# A helical minibinder against a DUF4375 protein

The target is a DUF4375 domain-containing protein from Bacteroidota, possibly a single domain of it. Its binding site is a broad, mostly helical surface where aromatic and aliphatic side chains lie among many acidic ones.

Target sequence: MKHILFEHIEKATLYIDKMNDDEFEQAIKQLSKKQPILLDYLLAAPEEYGNESLEGYLLYYFWVITESYAQAGINTKTVTAEMIEKFEQPFEDMLADYFGAANDEEATERIEEFCDQPELLKFMAIEVSNDDDDGSSMDDETATQLYITCTAMIALLNESAGNNT

The binder has 75 residues and meets the site with three helices.

Starting sequence: LKFEDFDSPEDYARAVREHRQRRIEQLLEIAAELRESPEFEKIYRDFREFQDENRVGGKSFWARIRDLLRENYFP

The two are predicted to dock like this:
């Protein structure tokens, strides 16, 4: 699997930053047409968690992550309901191993083996650990929810990349 | 936004945070419009019916993840 590098993530954020409002709206509409099921699936998570503050963060990183795949030249296909069905039990099994790990290094290894995007995962770990916002910083529960939900997103996007071995 | 374009790390961090927040607000507005769109209504309905068929113990996947996170972080 081709790996997304920090340079691709940086390029993605710069690309997003440069968009005017019309370009931004068009980009989001194109993303929603390409990934309607994945978008709907991910947006169900804040509702089920009972955490309204998560929705905005999840949408923002959904866009950054999908653009990072594009910047890396990785062609992602539309995520289907069948792909999600096959993904769910293995992901839950991985989380059991993640929480059962003896230390943080072992836990990180379990997620990295599952997602196979180590720099993208490190990016998300850094993003959710940032607590320097004035009273608007992400609390620990939201940070955990965002990180885990984004690992699910990355796993599904990786599966959609079309590089079957 | 580039770090070197700012007088201090604090100014840079604030600018990044404000820009991200503005994009989040725009995303929430667009997402609300898209979820009500007739163009996607059938896709979303079919997917939710599919998810209902795949519930485990009466819980959705995300509800199961929520409970798992709570058991391990907030016992």
């Amino acid at each position: 699997m081709k790996h997304i590098l920090f340079e691709h993530i940086e390029k993605a954020t710069l690309y997003i930053d440069k968009m005017n409002d019309d370009e931004f709206e068009q980009a989001i509409k194109q993303l929603s047409k390409k990934q309607p099921i994945l978008l709907d699936y991910l947006l169900a998570a804040p509702e089920e968690y009972g955490n309204e503050s998560l929705e905005g963060y999840l949408l923002y990183y959904f866009w950054v992550i999908t653009e990072s795949y594009a910047q890396a030249g990785i062609n992602t296909k539309t995520v289907t309901a069948e792909m999600i069905e096959k993904f769910e039990q293995p992901f839950e099994d991985m989380l059991a191993d993640y929480f059962g790990a003896a230390n943080d290094e072992e836990a990180t290894e379990r997620i990295e083996e599952f997602c196979d995007q180590p720099e993208l995962l490190k990016f998300m770990a850094i993003e959710v650990s940032n607590d320097d916002d004035d009273g608007s910083s992400m609390d620990d529960e939201t940070a955990t929810q965002l990180y885990i939900t984004c690992t699910a997103m990355i796993a599904l996007l990786n599966e959609s990349a079309g590089n079957n071995t | 936004l580039k770090f070197e374009d700012f007088d201090s790390p604090e100014d840079y961090a604030r600018a990044v945070r404000e820009h991200r927040q503005r994009r989040i607000e725009q995303l929430l507005e667009i997402a609300a419009e898209l979820r009500e769109s007739p163009e996607f209504e059938k896709i979303y309905r079919d997917f939710r019916e599919f998810q209902d068929e795949n519930r485990v113990g009466g819980k959705s996947f995300w509800a199961r993840i929520r409970d798992l996170l709570r058991e391990n972080y907030f016992p």

All structures and effects on binding described here are computed predictions, not laboratory measurements. Each step makes substitutions in the baseline, the best design up to that point, and is compared with it.

## Step 1. H19R and Y44F

In binder helix 1, H19 hydrogen-bonds to target D17. In helix 2, Y44 rests against target P36 and D40. With H19R and Y44F, predicted binding gets better.

R19 forms a salt bridge with D17, while F44 keeps the tyrosine's packing partners. A ring without a hydroxyl may suit that patch, but neither substitution can be credited alone. Both enter the baseline.

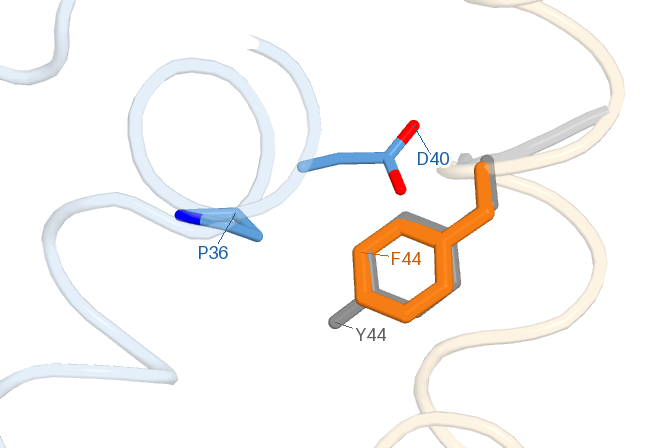
Y44F beside target P36 and D40, with the old side chain gray, the new one orange and target residues blue. The close-ups each come from a single predicted structure, whose polar contacts are dashed; a bond that most other predictions lack is treated as absent in the text.

## Step 2. R19L and N72I

R19 pairs with target D17, and N72 in helix 3 lies against target F99. Modelled binding after R19L and N72I is about the same, so the baseline stands.

Each new side chain packs against its predecessor's partner. The salt bridge at position 19 seems dispensable, although a new one between binder R23 and target D21 may compensate.

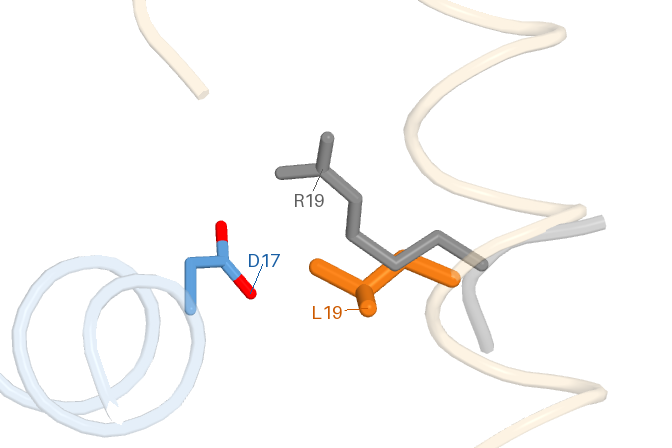
R19L beside target D17.

## Step 3. R66Y and Y73L

In helix 3, R66 hydrogen-bonds to the backbone of target E48 and touches Y49. Binder Y73 hydrogen-bonds to target Y98 and meets F99 and T144. Against the baseline, the variant's computed binding is judged roughly equivalent, and it is set aside.

Y66 retains the Y49 contact, while L73 has no lasting partner. Neither hydrogen bond appears essential.

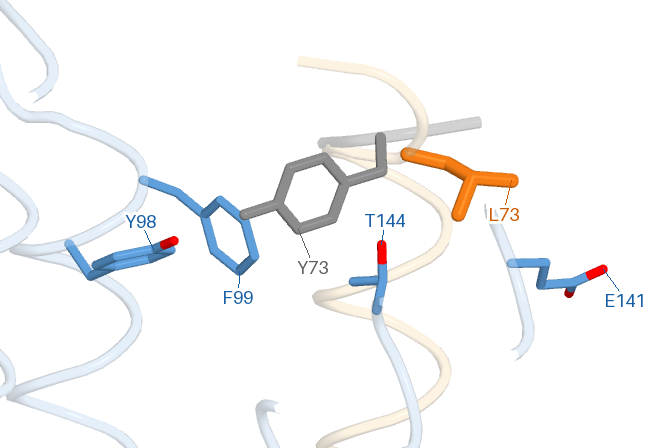
Y73L with target Y98, F99, E141 and T144.

## Step 4. R23F and I30H

R23 in helix 1 hydrogen-bonds to the target backbone at I16 and M19 and lies against F24 and Y60. Binder I30 touches target F24 and I28. R23F and I30H render the binder neither more nor less potent in the prediction, and are not kept.

F23 packs against target I16, D17 and F24. H30 meets target I28 and K29 and hydrogen-bonds to S32. The new contacts plausibly offset those lost.

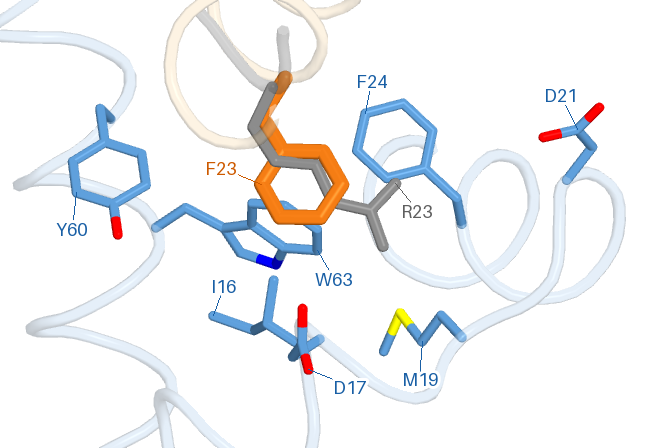
R23F among target I16, D17, M19, F24 and Y60.

## Step 5. L68A and N72K

L68 in helix 3 covers target L95 and F99, and binder N72 also touches F99. For this variant, predicted affinity stays about level, leaving the baseline unchanged.

A68 only grazes F99, whereas K72 packs against it and hydrogen-bonds to its backbone. Either the leucine contributes little or the lysine makes up for it.

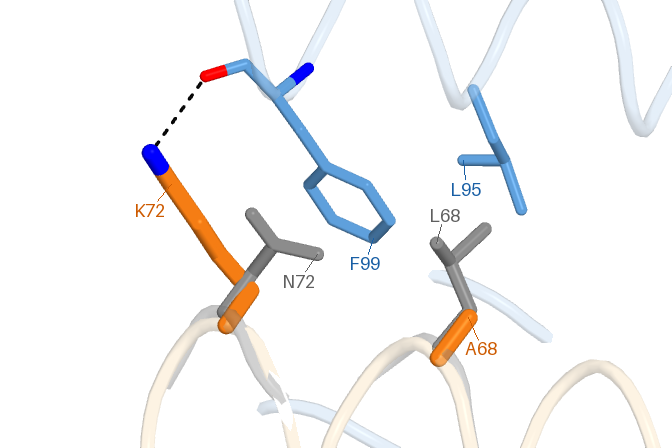
L68A and N72K beside target L95 and F99.

## Step 6. R19N and R66I

These substitutions replace the arginine paired with target D17 and the one touching target E48 and Y49. Together they are predicted to be about neutral for binding, and the baseline holds.

N19 scarcely reaches D17, and I66 rests on target Y49 and Q145. Arginine, tyrosine and isoleucine at position 66 all reach Y49, suggesting that nonpolar contact suffices there.

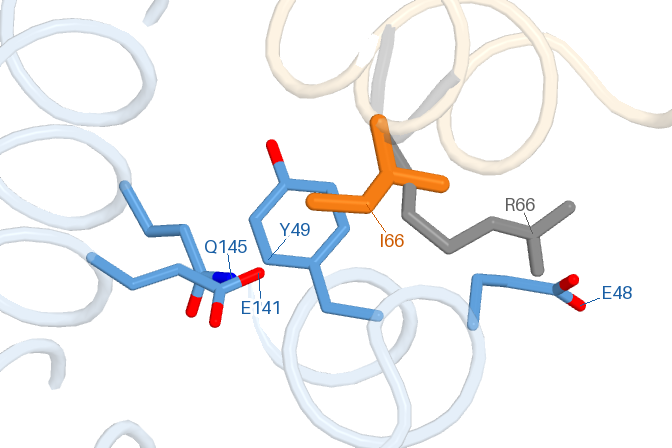
R66I with target E48, Y49, E141 and Q145.

## Step 7. R20Q and R23Y

R20 in helix 1 touches target Y60, hydrogen-bonds to Y61 and forms a salt bridge with E127. Binder R23 holds the target backbone at I16 and M19. With R20Q and R23Y, modelled binding stays about where it was, and neither is adopted.

Q20 preserves the contacts with both target tyrosines, and Y23 settles against target I16, F24, Y60 and W63. Aromatic packing may balance the lost polar interactions.

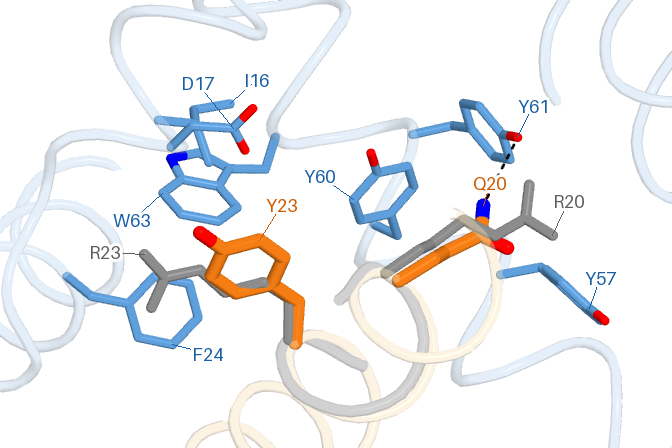
R23Y and R20Q among target I16, F24, Y60, Y61 and W63.

## Step 8. I24G and L68V

I24 in helix 1 sits on target G56, Y57 and Y60, while L68 in helix 3 spans target L95 and F99. Predicted binding after I24G and L68V is weaker, and both are discarded.

G24 hardly meets the target, V68 keeps only F99, and binder R20 and Q26 lose hydrogen bonds. Glycine removes packing surface and tends to loosen a helix. Since alanine is tolerated at position 68 in step 5, I24G is the likelier cause, though it is not isolated.

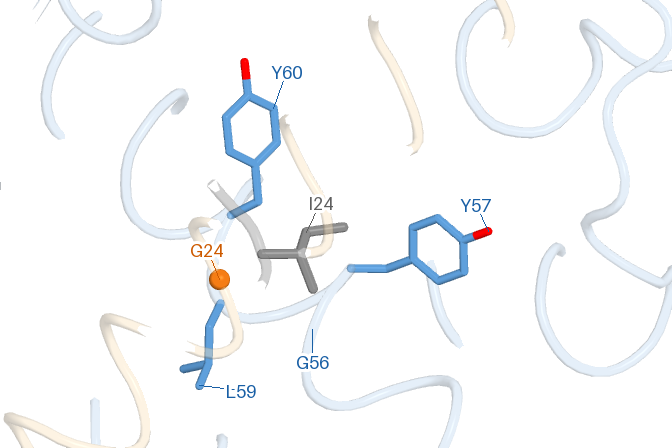
I24G beside target G56, Y57, L59 and Y60.

## Step 9. R23M and F61Q

R23 bonds to the target backbone at I16 and M19. F61, early in helix 3, lies among target Y41, F87, E88, F91 and E92. The variant's computed binding is judged comparable to that of the baseline, which stays.

M23 packs against target I16, D17, F24 and Y60. Q61 hydrogen-bonds to target Y41, E92 and the E88 backbone. This partly aromatic, partly acidic pocket apparently accepts either a ring or an amide.

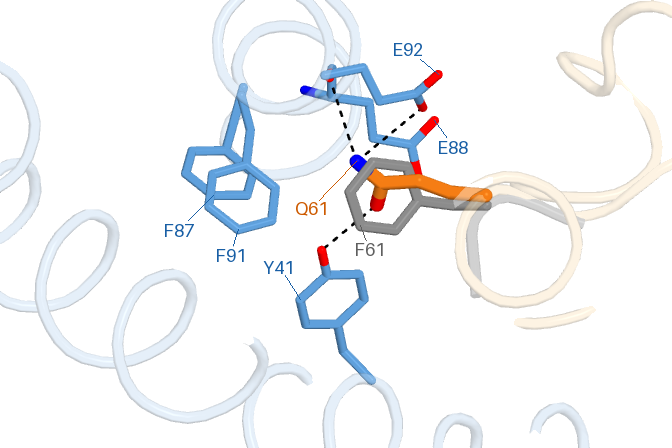
F61Q among target Y41, F87, E88, F91 and E92.

## Step 10. I30L and A31T

In helix 1, I30 touches target F24 and I28, and its neighbour A31 touches target L59. I30L and A31T leave the binder's expected potency essentially unchanged and are not carried forward.

L30 keeps its partners and adds target E25, while T31 still meets L59. These modest changes of shape probably preserve the fit.

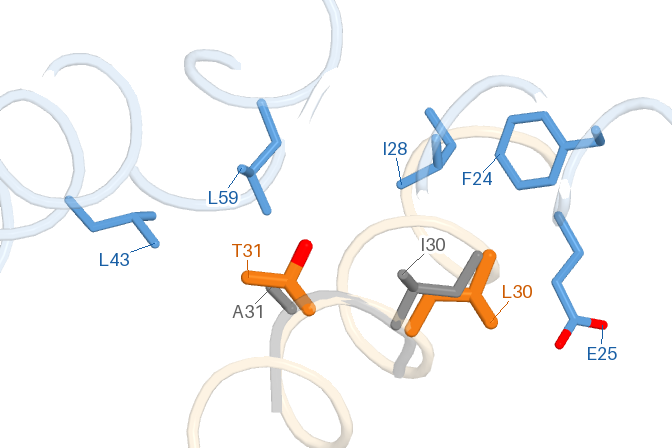
I30L and A31T with target F24, E25, I28, L43 and L59.

## Step 11. R35Y and F40D

R35 in helix 1 forms a salt bridge with target E55. F40 in helix 2 covers target S32, K33 and P36. For this variant, predicted affinity falls, so the baseline is retained.

Y35 finds target D40 and L43, but the binder's new aspartate makes no stable contact, and binder I43 leaves target P36. Lost ring packing and a more negative charge facing an acidic target could both contribute.

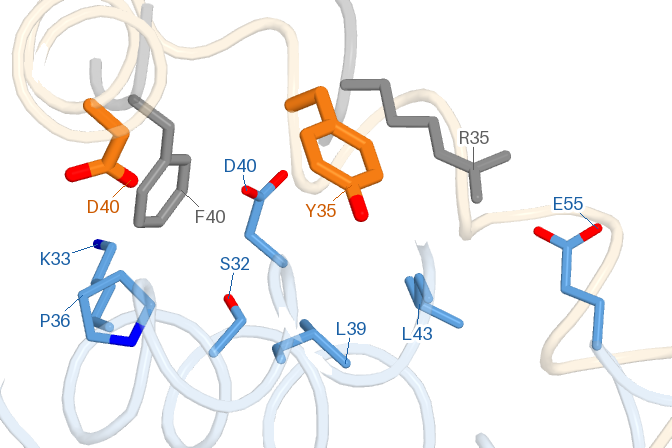
R35Y and F40D with target S32, K33, P36, D40, L43 and E55.

## Step 12. R35I and F47P

R35 pairs with target E55, and F47 in helix 2 nestles among target I37, D40, Y41, A81 and I84. R35I and F47P are predicted to be strongly detrimental to binding, and are dropped.

Neither new residue holds a target contact, and binder L34 and F40 lose target S32. Proline lacks a backbone amide hydrogen, so it probably distorts the helix as well as vacating the pocket. The missing salt bridge may add to the cost.

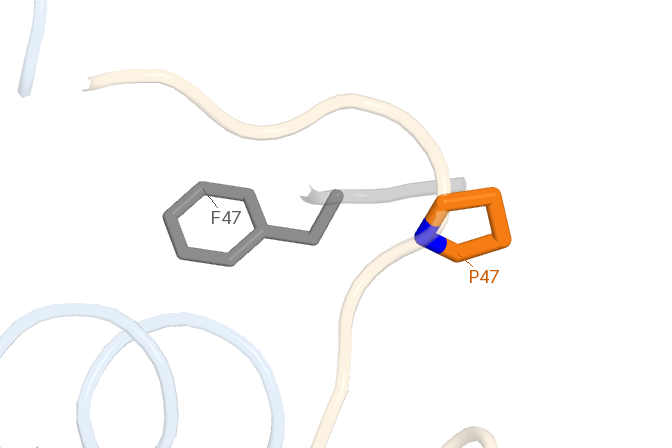
F47P, with the old binder laid onto the new pose and no target residue near enough to draw.

## Step 13. F47L and F74L

F47 reaches from target I37, D40 and Y41 across to A81 and I84. F74, in the binder's terminal loop, touches target D140 and E141. With both changed to leucine, computed binding stays much as it was, as does the baseline.

L47 retains I37, D40 and Y41, and binder F50 picks up target I84. L74 merely brushes E141. A helix-compatible hydrophobic residue seems sufficient at position 47.

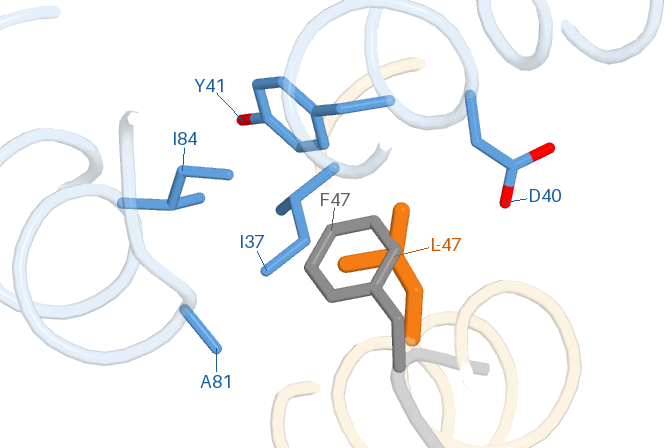
F47L among target I37, D40, Y41, A81 and I84.

## Step 14. Q51N and R64M

Q51 in helix 2 lightly touches target Y41, while R64 in helix 3 forms a salt bridge with target E92. Modelled binding after Q51N and R64M is weaker, and neither is kept.

N51 has no persistent partner. M64 lies against E92 without balancing its charge, and binder F61 loses contact with that glutamate. The broken ion pair is a plausible cause, although asparagine is also a poorer helix former than glutamine.

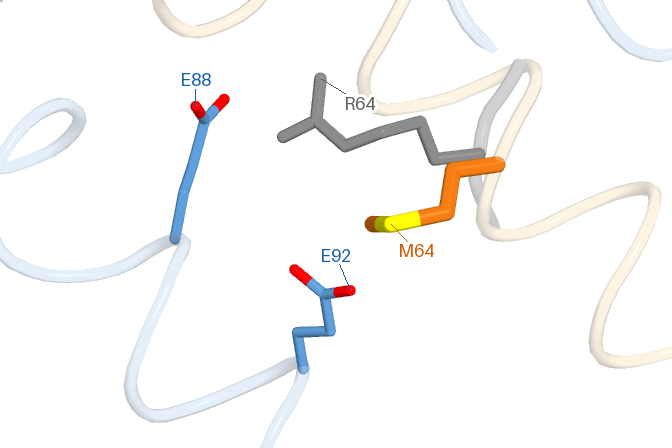
R64M beside target E88 and E92.

## Step 15. N54R and A63E

N54 in helix 2 rests on target E85, and A63 in helix 3 just reaches target E48. Compared with the baseline, the variant's predicted binding is judged better.

R54 keeps E85 and adds a salt bridge to target E88, which also gains a hydrogen bond from binder Q51. A cation should suit this acidic patch. E63 packs against E48, a like-charge contact that does not readily explain a gain. The contributions are not separated, and both substitutions enter the baseline.

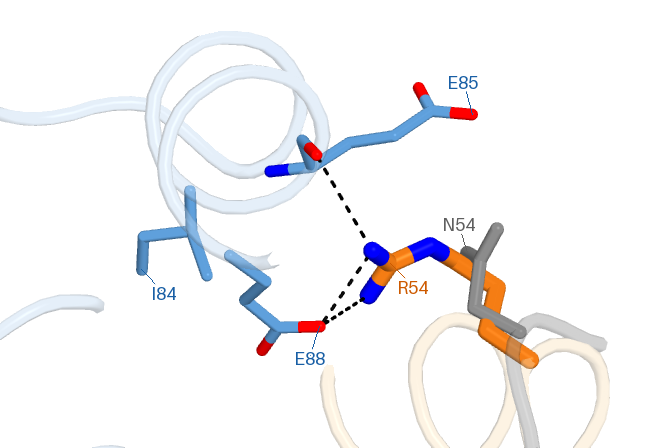
N54R beside target I84, E85 and E88.

## Step 16. F40Y and F74M

F40 lies on target S32, K33 and P36, and binder F74 on target D140 and E141. F40Y and F74M make the binder no more or less potent by prediction, so the new baseline stands.

Y40 keeps a ring against P36 and hydrogen-bonds to S32 and the K33 backbone, while M74 loses steady contact. The added bonds seem to bring little, and position 74 again appears tolerant.

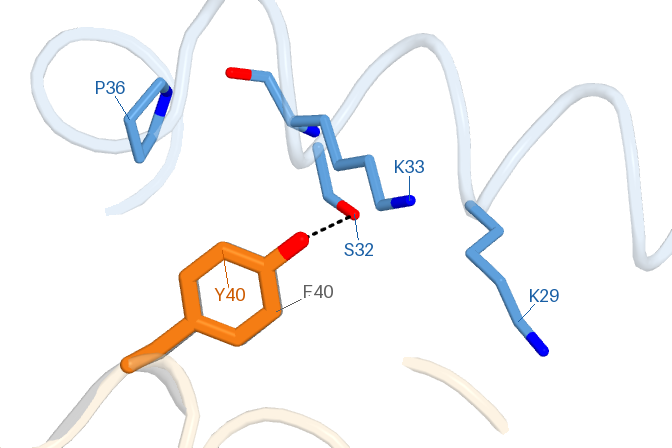
F40Y with target K29, S32, K33 and P36.

## Step 17. R19H and W62I

R19 now simply packs against target D17. W62 in helix 3 lies among target Y41, A44, A45, E48, Y49 and T149, and hydrogen-bonds to the Y41 backbone. For this variant, predicted affinity falls sharply, and it is rejected.

H19 hydrogen-bonds to D17, but I62 retains only A45, E48 and Y49, and binder S60 and F61 also lose contacts. Isoleucine has neither the indole's broad face nor its hydrogen-bond donor. Given the earlier tolerance at position 19, W62I probably dominates, though the return to histidine may contribute.

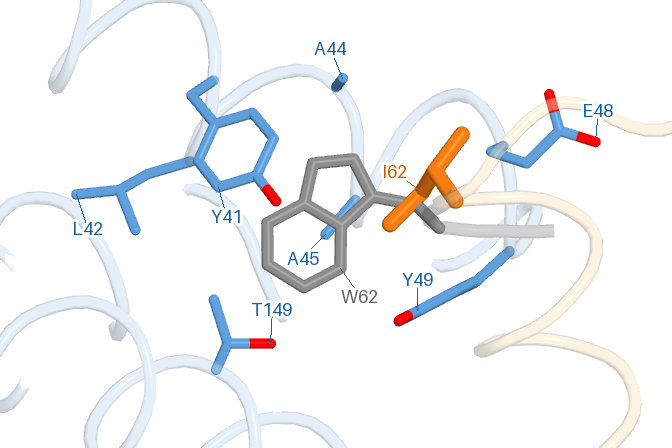
W62I among target Y41, A44, A45, E48, Y49 and T149.

## Step 18. R23Q and Q26M

R23 bonds to the target backbone at I16 and M19. Q26, a turn along helix 1, hydrogen-bonds to target D21 and touches F24. R23Q and Q26M are expected to be about neutral for binding, and are not adopted.

Q23 hydrogen-bonds to target D17, and M26 packs against D21 and F24. Every residue tried at position 23 touches F24, which may explain its tolerance.

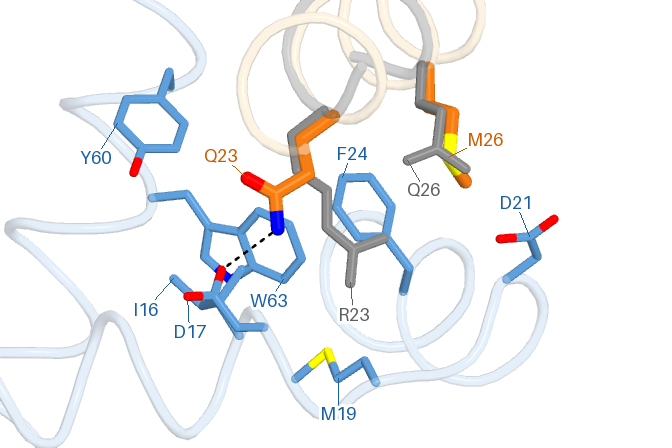
R23Q and Q26M with target I16, D17, M19, D21 and F24.

## The resulting design

The best design is that of step 15, carrying H19R, Y44F, N54R and A63E. Its predicted binding is far better than that of the starting design, and its interface is modelled with confidence.

Final sequence: LKFEDFDSPEDYARAVRERRQRRIEQLLEIAAELRESPEFEKIFRDFREFQDERRVGGKSFWERIRDLLRENYFP

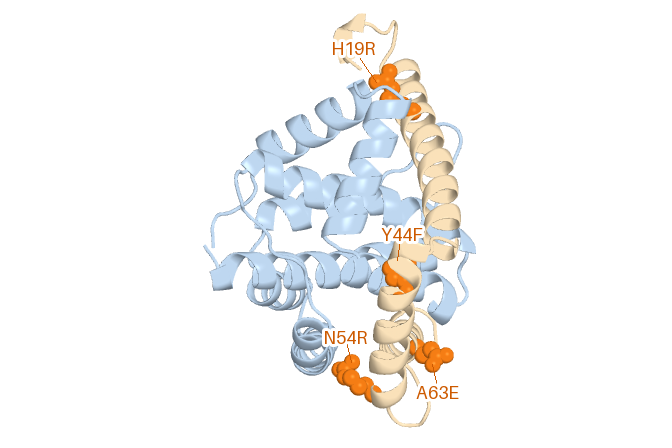
The final complex, with the target pale blue, the binder pale orange and side chains that differ from the start as orange spheres.

## What this target wants from a binder

Because the substitutions come in pairs, the role of any single position is an inference. The predictions favor hydrophobic anchors on all three binder helices. These are isoleucine at 24 against target G56, Y57 and Y60; an aromatic ring at 40 over target P36; phenylalanine or leucine at 47 beside target I37 and Y41; and tryptophan at 62, bonded to the target backbone.

Around these anchors, they favor arginines facing target carboxylates, notably binder R54 with E88, R64 with E92, and possibly R35 with E55. Binder R19, F44 and E63 belong to favorable pairs, though their own contributions are unknown. Binder positions 19, 23, 30, 66, 72 and 74 accept varied side chains, and 61 accepts a hydrogen-bonding amide.

The predictions disfavor glycine or proline at helical anchors, an acid in place of the ring at 40, a smaller aliphatic residue at 62, and the pairs that remove the arginine at 35 or 64.